The target is a DUF6907 domain-containing protein from Streptomycetaceae.

Target sequence: MAKSVPNPVNSADDVPALPKLPKPLQSVDVDQPIPFKLTPAAEQLPRTWTFINRYNDQPITLTCMVGCTANHDRDMERAQYPEDIWCQTNGKDVMLPINVTGTSESYRVLRMTMNCIPFSSKMSERLPHVTIEMIDDHWIDGLDPDGLATVISTLSSQLDRLREAHATLIDVRAEYRRHAA

Starting minibinder sequence: MKKKFRIVLPGPFSPALRRKLRIYGNKLSPEELYELFISSPSFREYLEENGISPEELLEILREAAGGGYAKVEADPDDPDEPIIINFYDPDDDD

Modelled complex:
Amino acid sequence: MAKSVPNPVNSADDVPALPKLPKPLQSVDVDQPIPFKLTPAAEQLPRTWTFINRYNDQPITLTCMVGCTANHDRDMERAQYPEDIWCQTNGKDVMLPINVTGTSESYRVLRMTMNCIPFSSKMSERLPHVTIEMIDDHWIDGLDPDGLATVISTLSSQLDRLREAHATLIDVRAEYRRHAA
Amino acid sequence: MKKKFRIVLPGPFSPALRRKLRIYGNKLSPEELYELFISSPSFREYLEENGISPEELLEILREAAGGGYAKVEADPDDPDEPIIINFYDPDDDD
């Protein structure tokens, strides 16, 4: 059961810790409710507002999901079908360089919003749920707490593998420089 | 991947429908696309206004797909932009 210990060939690796992440979503325990952080512009009580029901031309008054920043003014400009009302938090951008040749483009990844469709025929849509744009228009929708915990666990495991790959890359690159000399 | 056919729907359409199309509309069978559209009462109204039955819509989507799949372009923020349905051959990467 012998294991060679990697030799840290490049002690000048100046990325000893991951960059400090923005902290709009600081979930430490996946068994706890997802914390909401209202933006400064939305640090008020949830909006109560009224639209005209297109089925019968009668008013419907509702209170938004907590944290909703959707522009419902457009929903009040003319009659709406109730199923079309959608509450949503602001997404937070995380940007990664996708091309690594020194001129990489930055792509938005893992943009998360909380959503609620209060008059949906589906219970799962009427309850608050999380939507994630993973990358390049690939989306996960309908994440309840258990679903989101699964995503977190999966991503955490892959992050550990990335850390291992980074250490290996340093060693491999050092070996190439030794052989190229 | 080559586009082989597209359908342009000139709207306007609700932001809710556009958001759903943006989220789910990356690679759809005609049946999946049909169900997504028909779930929207504002889209059902659009069909009625244009004299298209739900059955006709499904046949149009099936014919356009020709065994392939659909990818939808919909701006979630501009209800006046058309919805564009692009159809692709299966596994055609030429």

All structures and outcomes are computed rather than measured, with each effect inferred by comparing predicted interfaces.

## Mutant 1: Ser40 and Ser42

Once the binder's Ser40 to Gly and Ser42 to Leu swaps are considered, binding is expected to stay about level with the parent sequence, the best design so far. Loop residue 40 gives up a marginal contact with target Asp84. In helix 3, Leu42 still rests against target Tyr81 but lacks the serine's hydrogen bond to Asp84, which therefore seems dispensable here. Neither swap is kept.

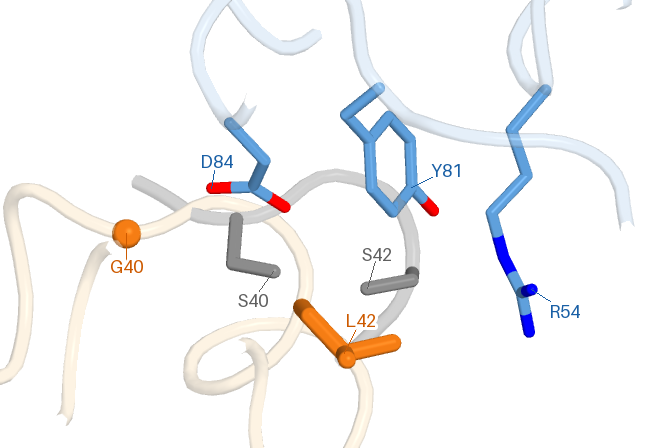
Ser40 to Gly and Ser42 to Leu near target Arg54, Tyr81 and Asp84, with old side chains gray, new ones orange and target residues blue. Here and below, any dashes link polar atoms that lie close in one sampled model; some don't hold up in repeat predictions, and the text doesn't count them.

## Mutant 2: Ile23

Binding-wise, the Ile23 to Thr mutant is predicted to be impaired. In helix 1, isoleucine lies against target Trp86, Trp139 and Asp141, whereas the mutant cannot be placed reliably. The smaller, more polar threonine may supply too little nonpolar contact in this particular parent sequence, and Ile23 stays.

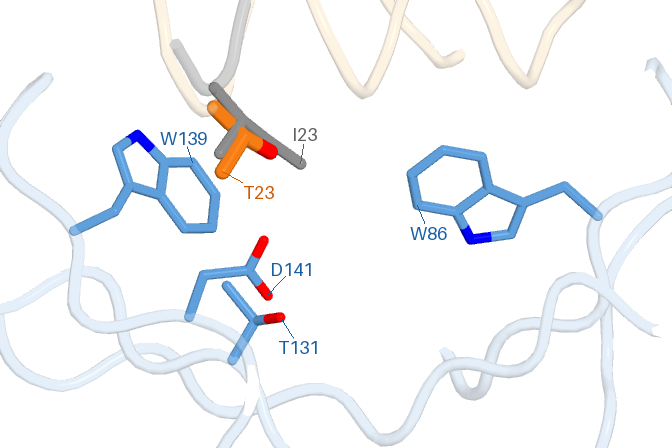
Ile23 to Thr beside target Trp86, Thr131, Trp139 and Asp141.

## Mutant 3: Ile23 and Pro79

The predicted outcome of Ile23 to Phe with Pro79 to Ala is a loss of binding. The original residues meet the target's tryptophan patch and, from a loop, its Arg74, but the mutant's binding mode is uncertain. Phenylalanine may crowd the patch, or alanine may loosen the loop. The effects cannot be separated, and both swaps are dropped.

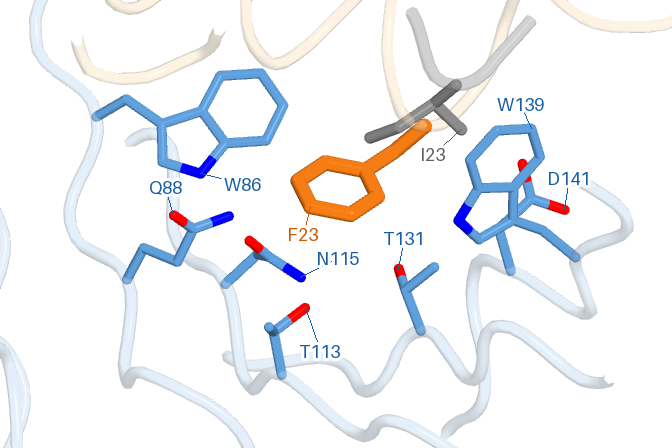
Ile23 to Phe near target Trp86, Trp139 and Asp141.

## Mutant 4: Arg19

Once Arg19 to Tyr is introduced in helix 1, the design is expected to bind more tightly. Arginine contacts only target Trp86. Tyrosine retains that contact, reaches Asn115 and hydrogen-bonds to His129, Thr131 and Asp141. Nearby, binder Pro15 meets Trp86, while Ala16 touches target Ile117 and forms a backbone hydrogen bond with Asp84. A hydroxyl-tipped ring appears to suit this partly aromatic, partly polar site, and the mutant becomes the parent sequence.

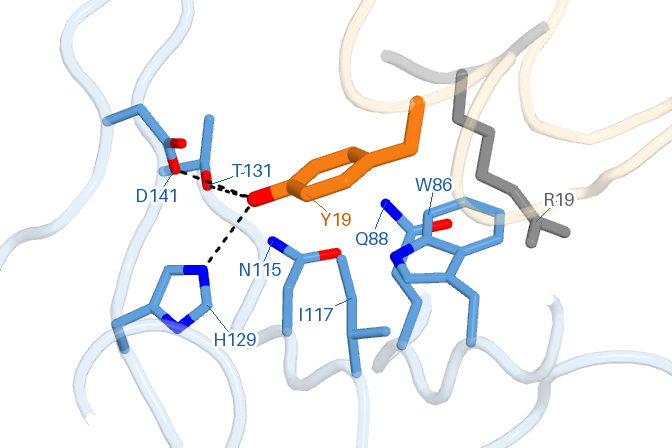
Arg19 to Tyr among target Trp86, Asn115, His129, Thr131 and Asp141.

## Mutant 5: Lys20

With Lys20 to Arg in helix 1, predicted binding stays about level. Either long, positive side chain lies along target Ile117 and forms a salt bridge with Glu125. Elsewhere, binder Ser40 and Ser42 gain hydrogen bonds to target Asp84, but contacts with Asp137 and Asp141 lapse and binder Arg22 nears the like-charged target Arg111. These changes may cancel, and Lys20 is retained.

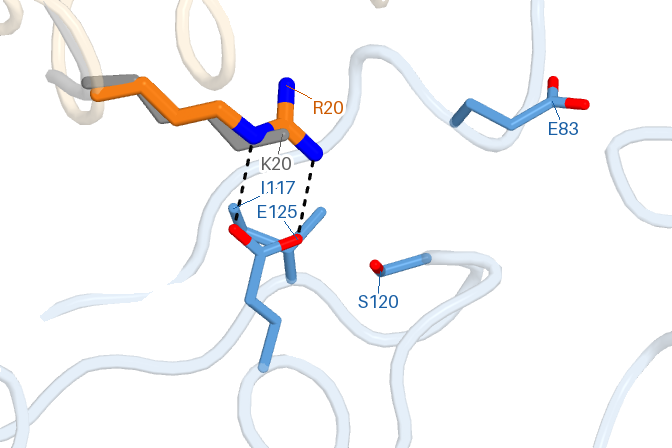
Lys20 to Arg near target Ile117 and Glu125, with the old binder overlaid on the new pose.

## Mutant 6: Pro79

In predicted binding, the Pro79 to Asp mutant is essentially unchanged. This loop position trades packing against target Arg74 for salt bridges with Arg74 and Arg78. The charges are complementary, but the cost of stripping water from them may offset their attraction. Pro79 remains.

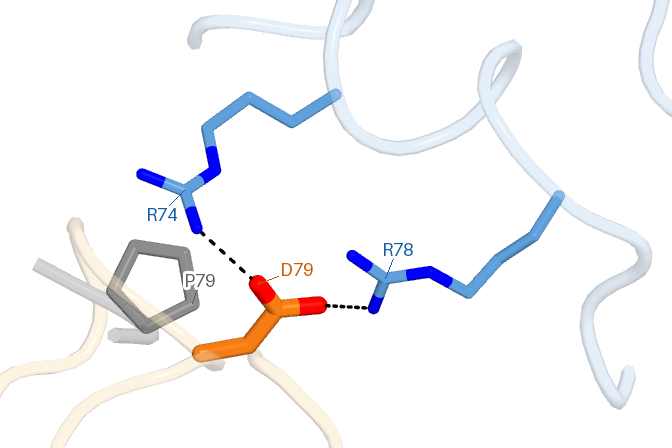
Pro79 to Asp facing target Arg74 and Arg78.

## Mutant 7: Pro41

The computed outcome of Pro41 to Met is a large loss of binding. Proline sits in helix 3 against target Tyr81 and Glu83, and with methionine no dependable complex emerges. The longer side chain plausibly does not fit so close to the target, and it is discarded.

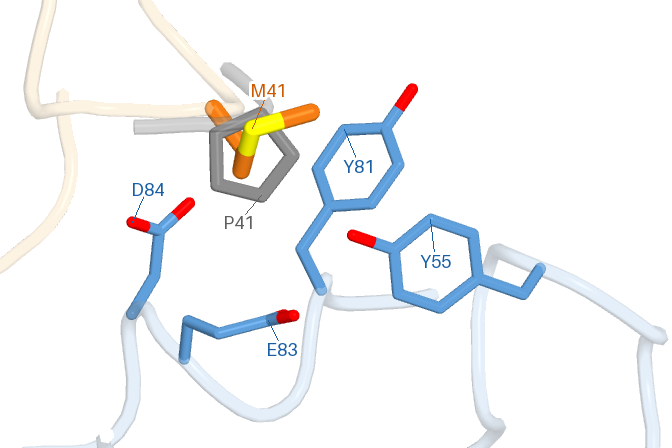
Pro41 to Met near target Tyr55, Tyr81, Glu83 and Asp84.

## Mutant 8: Tyr19 and Glu45

Once Tyr19 to Leu and Glu45 to Phe are introduced, the design becomes a much weaker binder in the model. Its placement is unresolved, but leucine cannot reproduce the tyrosine's hydrogen bonds, and phenylalanine in helix 3 cannot replace the glutamate's salt bridge to target Arg54. Either loss could be responsible, and neither swap is carried forward.

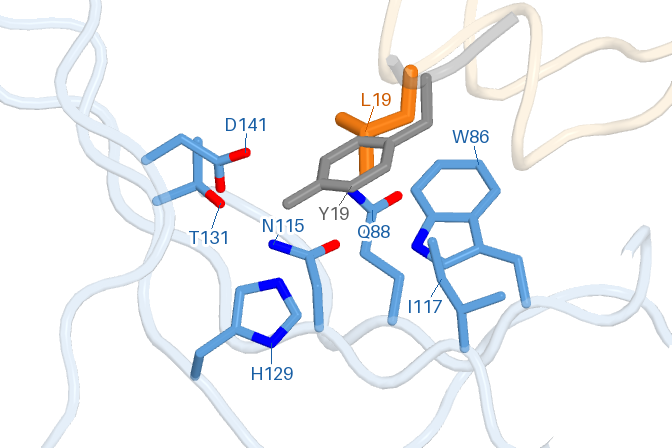
Tyr19 to Leu near target Trp86, Asn115, His129 and Thr131.

## Mutant 9: Ser14

For Ser14 to Thr, in the loop before helix 1, binding is expected to decrease. Both residues touch and hydrogen-bond to target Asp84. However, binder Ala16 loses its backbone bond to Asp84 and its contact with Ile117, and Tyr19 loses its bond to target Asp141. The added methyl group may displace the start of the helix, a cost that a new salt bridge from binder Arg22 to target Glu133 apparently does not repay. Ser14 stays.

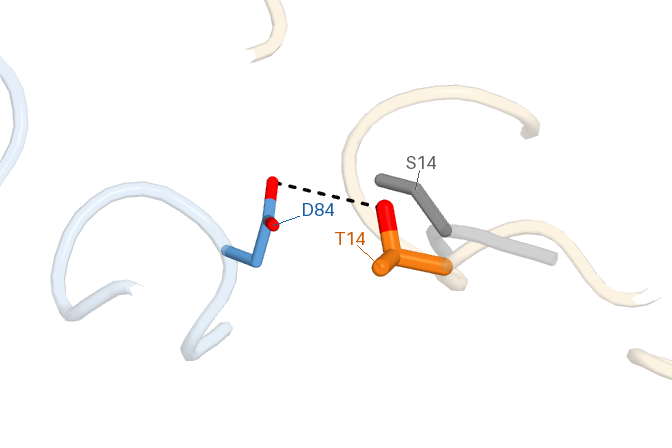
Ser14 to Thr at target Asp84, with the old binder overlaid on the new pose.

## Mutant 10: Tyr24 and Asp77

The mutant combining Tyr24 to Gln and Asp77 to Asn shows improved predicted binding. In helix 1, Gln24 only grazes target Asp141, which the tyrosine touched and hydrogen-bonded, and Tyr19 also loses its bond there. In the loop, neutral Asn77 settles against target Trp86, where the charged aspartate made little contact. Binder Ser40 and Glu45 gain hydrogen bonds to target Asp84 and Tyr81, respectively. Neither swap can be credited alone, and both enter the parent sequence.

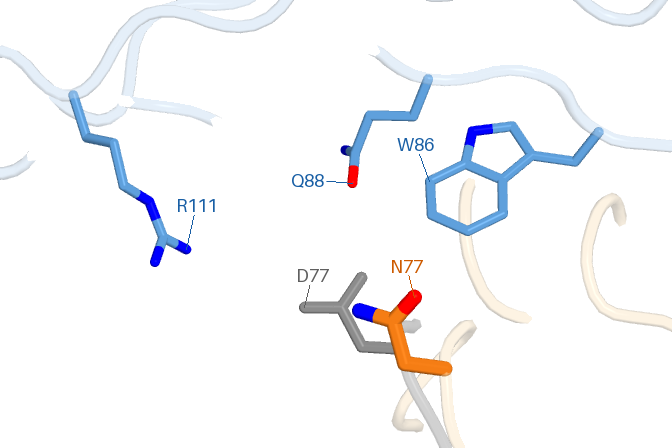
Asp77 to Asn near target Trp86, Gln88 and Arg111.

## Mutant 11: Tyr19

The modelled outcome of Tyr19 to Glu is a severe loss of binding. Tyrosine now contacts target Trp86, Asn115 and Ile117 and hydrogen-bonds to Asn115, His129 and Thr131, whereas the mutant finds no convincing position. Glutamate removes the ring and probably brings negative charge near target Asp141. Tyr19 is kept.

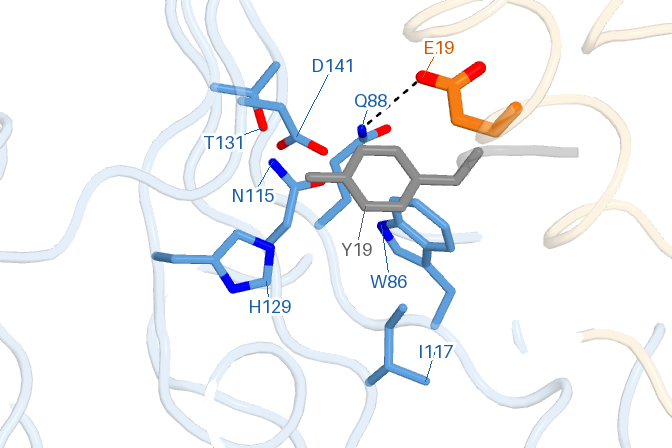
Tyr19 to Glu among target Trp86, Asn115, His129, Thr131 and Asp141.

## Mutant 12: Ile23

Once Ile23 to Thr is introduced into the present parent sequence, the design is predicted to bind far more tightly. Threonine keeps the isoleucine's contacts with target Thr131 and Trp139 but leaves Asp141, and the pose shifts. Binder Phe13, in a loop, now reaches target Arg74 and Gln80, while Pro79 releases Arg74 and Ser40 loses its bond to Asp84.

This same swap was unfavorable in the starting design. With Tyr19 perhaps anchoring the helix, a smaller residue may now let the binder reseat, although Gln24 and Asn77 could also contribute. Thr23 joins the parent sequence.

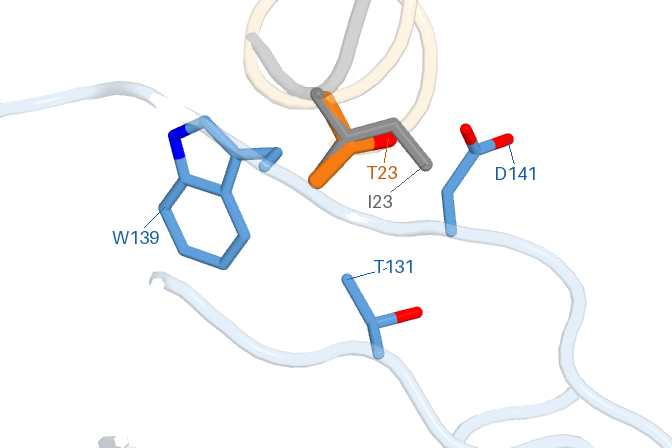
Ile23 to Thr beside target Thr131, Trp139 and Asp141.

## Mutant 13: Gln24 and Asn77

With Gln24 to Met and Asn77 to Thr, binding is expected to fall sharply. Local contacts explain little, since residue 24 still skims target Asp141 and residue 77 still meets Trp86. Binder Arg22 gains a salt bridge to target Asp137, but Phe13 loses Arg74 and Gln80, suggesting that the pair disturbs the new seating. Both swaps are rejected.

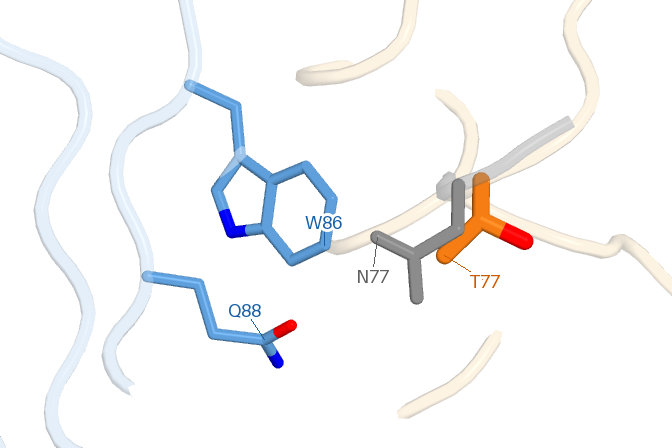
Asn77 to Thr near target Trp86 and Gln88.

## Mutant 14: Asn77

Predicted binding is impaired in the Asn77 to Gln mutant. The longer amide keeps the contact with target Trp86 and adds a hydrogen bond to Gln88. Again binder Arg22 pairs with target Asp137 while Phe13 leaves Arg74 and Gln80, so the added bonds may come at the expense of overall fit. Asn77 remains.

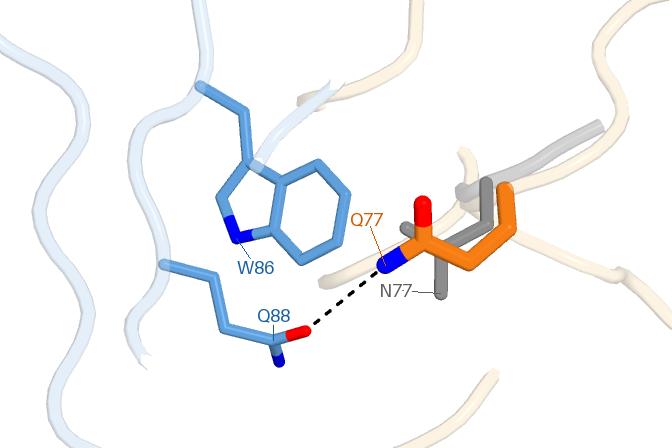
Asn77 to Gln near target Trp86 and Gln88.

## Mutant 15: Glu45

The predicted result of Glu45 to Leu is a large loss of binding. Glutamate forms a salt bridge with target Arg54 and both touches and hydrogen-bonds to Tyr81. Leucine hardly reaches either, and binder Phe13 also loses its contacts. The carboxylate seems to secure helix 3 against the target, and Glu45 is retained.

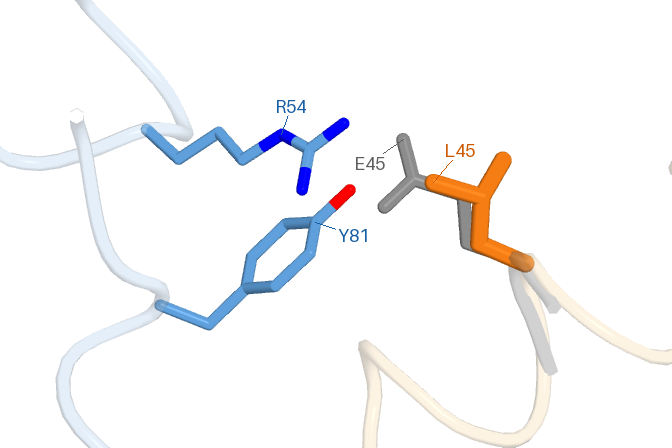
Glu45 to Leu facing target Arg54 and Tyr81.

## Mutant 16: Glu49

Once Glu49 to Asp is introduced, the binder is expected to be neither appreciably tighter nor weaker. Neither acid at this helix 3 position contacts the target consistently, so shortening it probably matters little. Binder Phe13 gains a contact with target Arg78 without evident benefit, and the parent sequence stands.

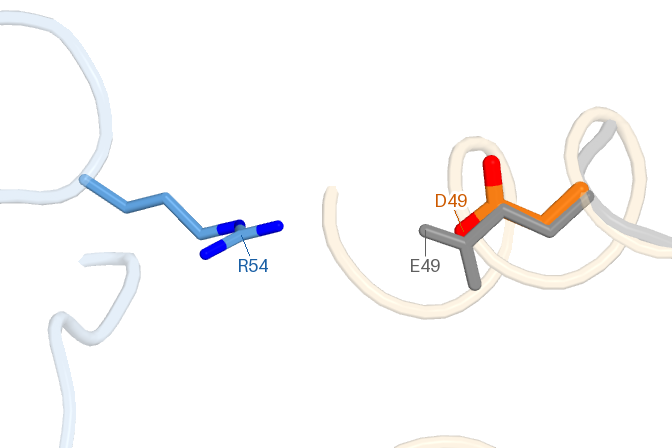
Glu49 to Asp with target Arg54.

## Mutant 17: Pro41

For Pro41 to Ala, computed binding stays about level with the parent sequence. Alanine keeps the proline's contact with target Tyr81 and loses that with Glu83. Set beside the earlier methionine swap, this suggests that compactness matters more than the proline ring. The swap is not adopted.

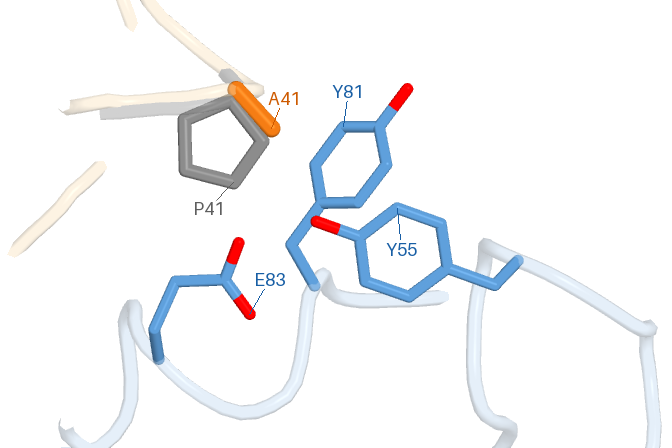
Pro41 to Ala near target Tyr55, Tyr81 and Glu83.

## The resulting design

The best design is mutant 12, which carries Arg19 to Tyr, Ile23 to Thr, Tyr24 to Gln and Asp77 to Asn. Its interface is modelled with confidence, and it is predicted to bind far better than the starting design.

Final sequence: MKKKFRIVLPGPFSPALRYKLRTQGNKLSPEELYELFISSPSFREYLEENGISPEELLEILREAAGGGYAKVEADPNDPDEPIIINFYDPDDDD

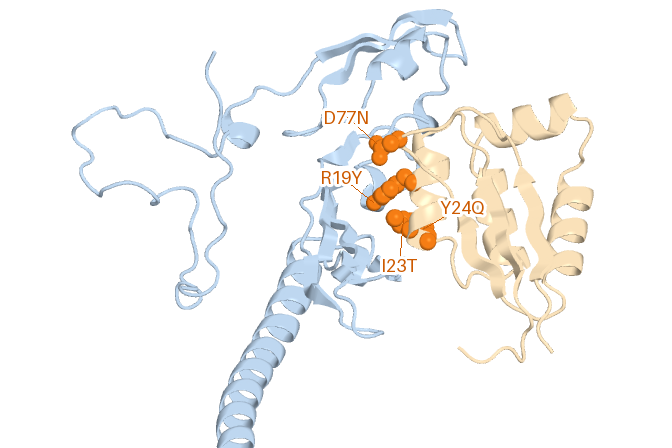
The final complex, with the target pale blue, the binder pale orange and side chains that differ from the start as orange spheres.

## What the target asks of a binder

The predictions favor a tyrosine at binder position 19, with its ring against target Trp86 and hydrogen bonds to Asn115, His129 and Thr131. Around it they favor serine at 14 for target Asp84 and a long positive residue at 20 for Glu125. Threonine at 23, against Trp139, is preferred only after the other retained swaps are in place. Helix 3 is best served by a compact residue at 41 beside target Tyr81 and by glutamate at 45 for Arg54 and Tyr81. Asparagine suits position 77 against Trp86, and the best pose brings binder Phe13 onto target Arg74 and Gln80.

The predictions disfavor glutamate at 19, a long side chain at 41, leucine at 45, and even slight enlargement at 14 or 77. Added salt bridges or hydrogen bonds bring no reliable predicted gain, especially when they accompany the loss of the Ala16 or Phe13 contacts.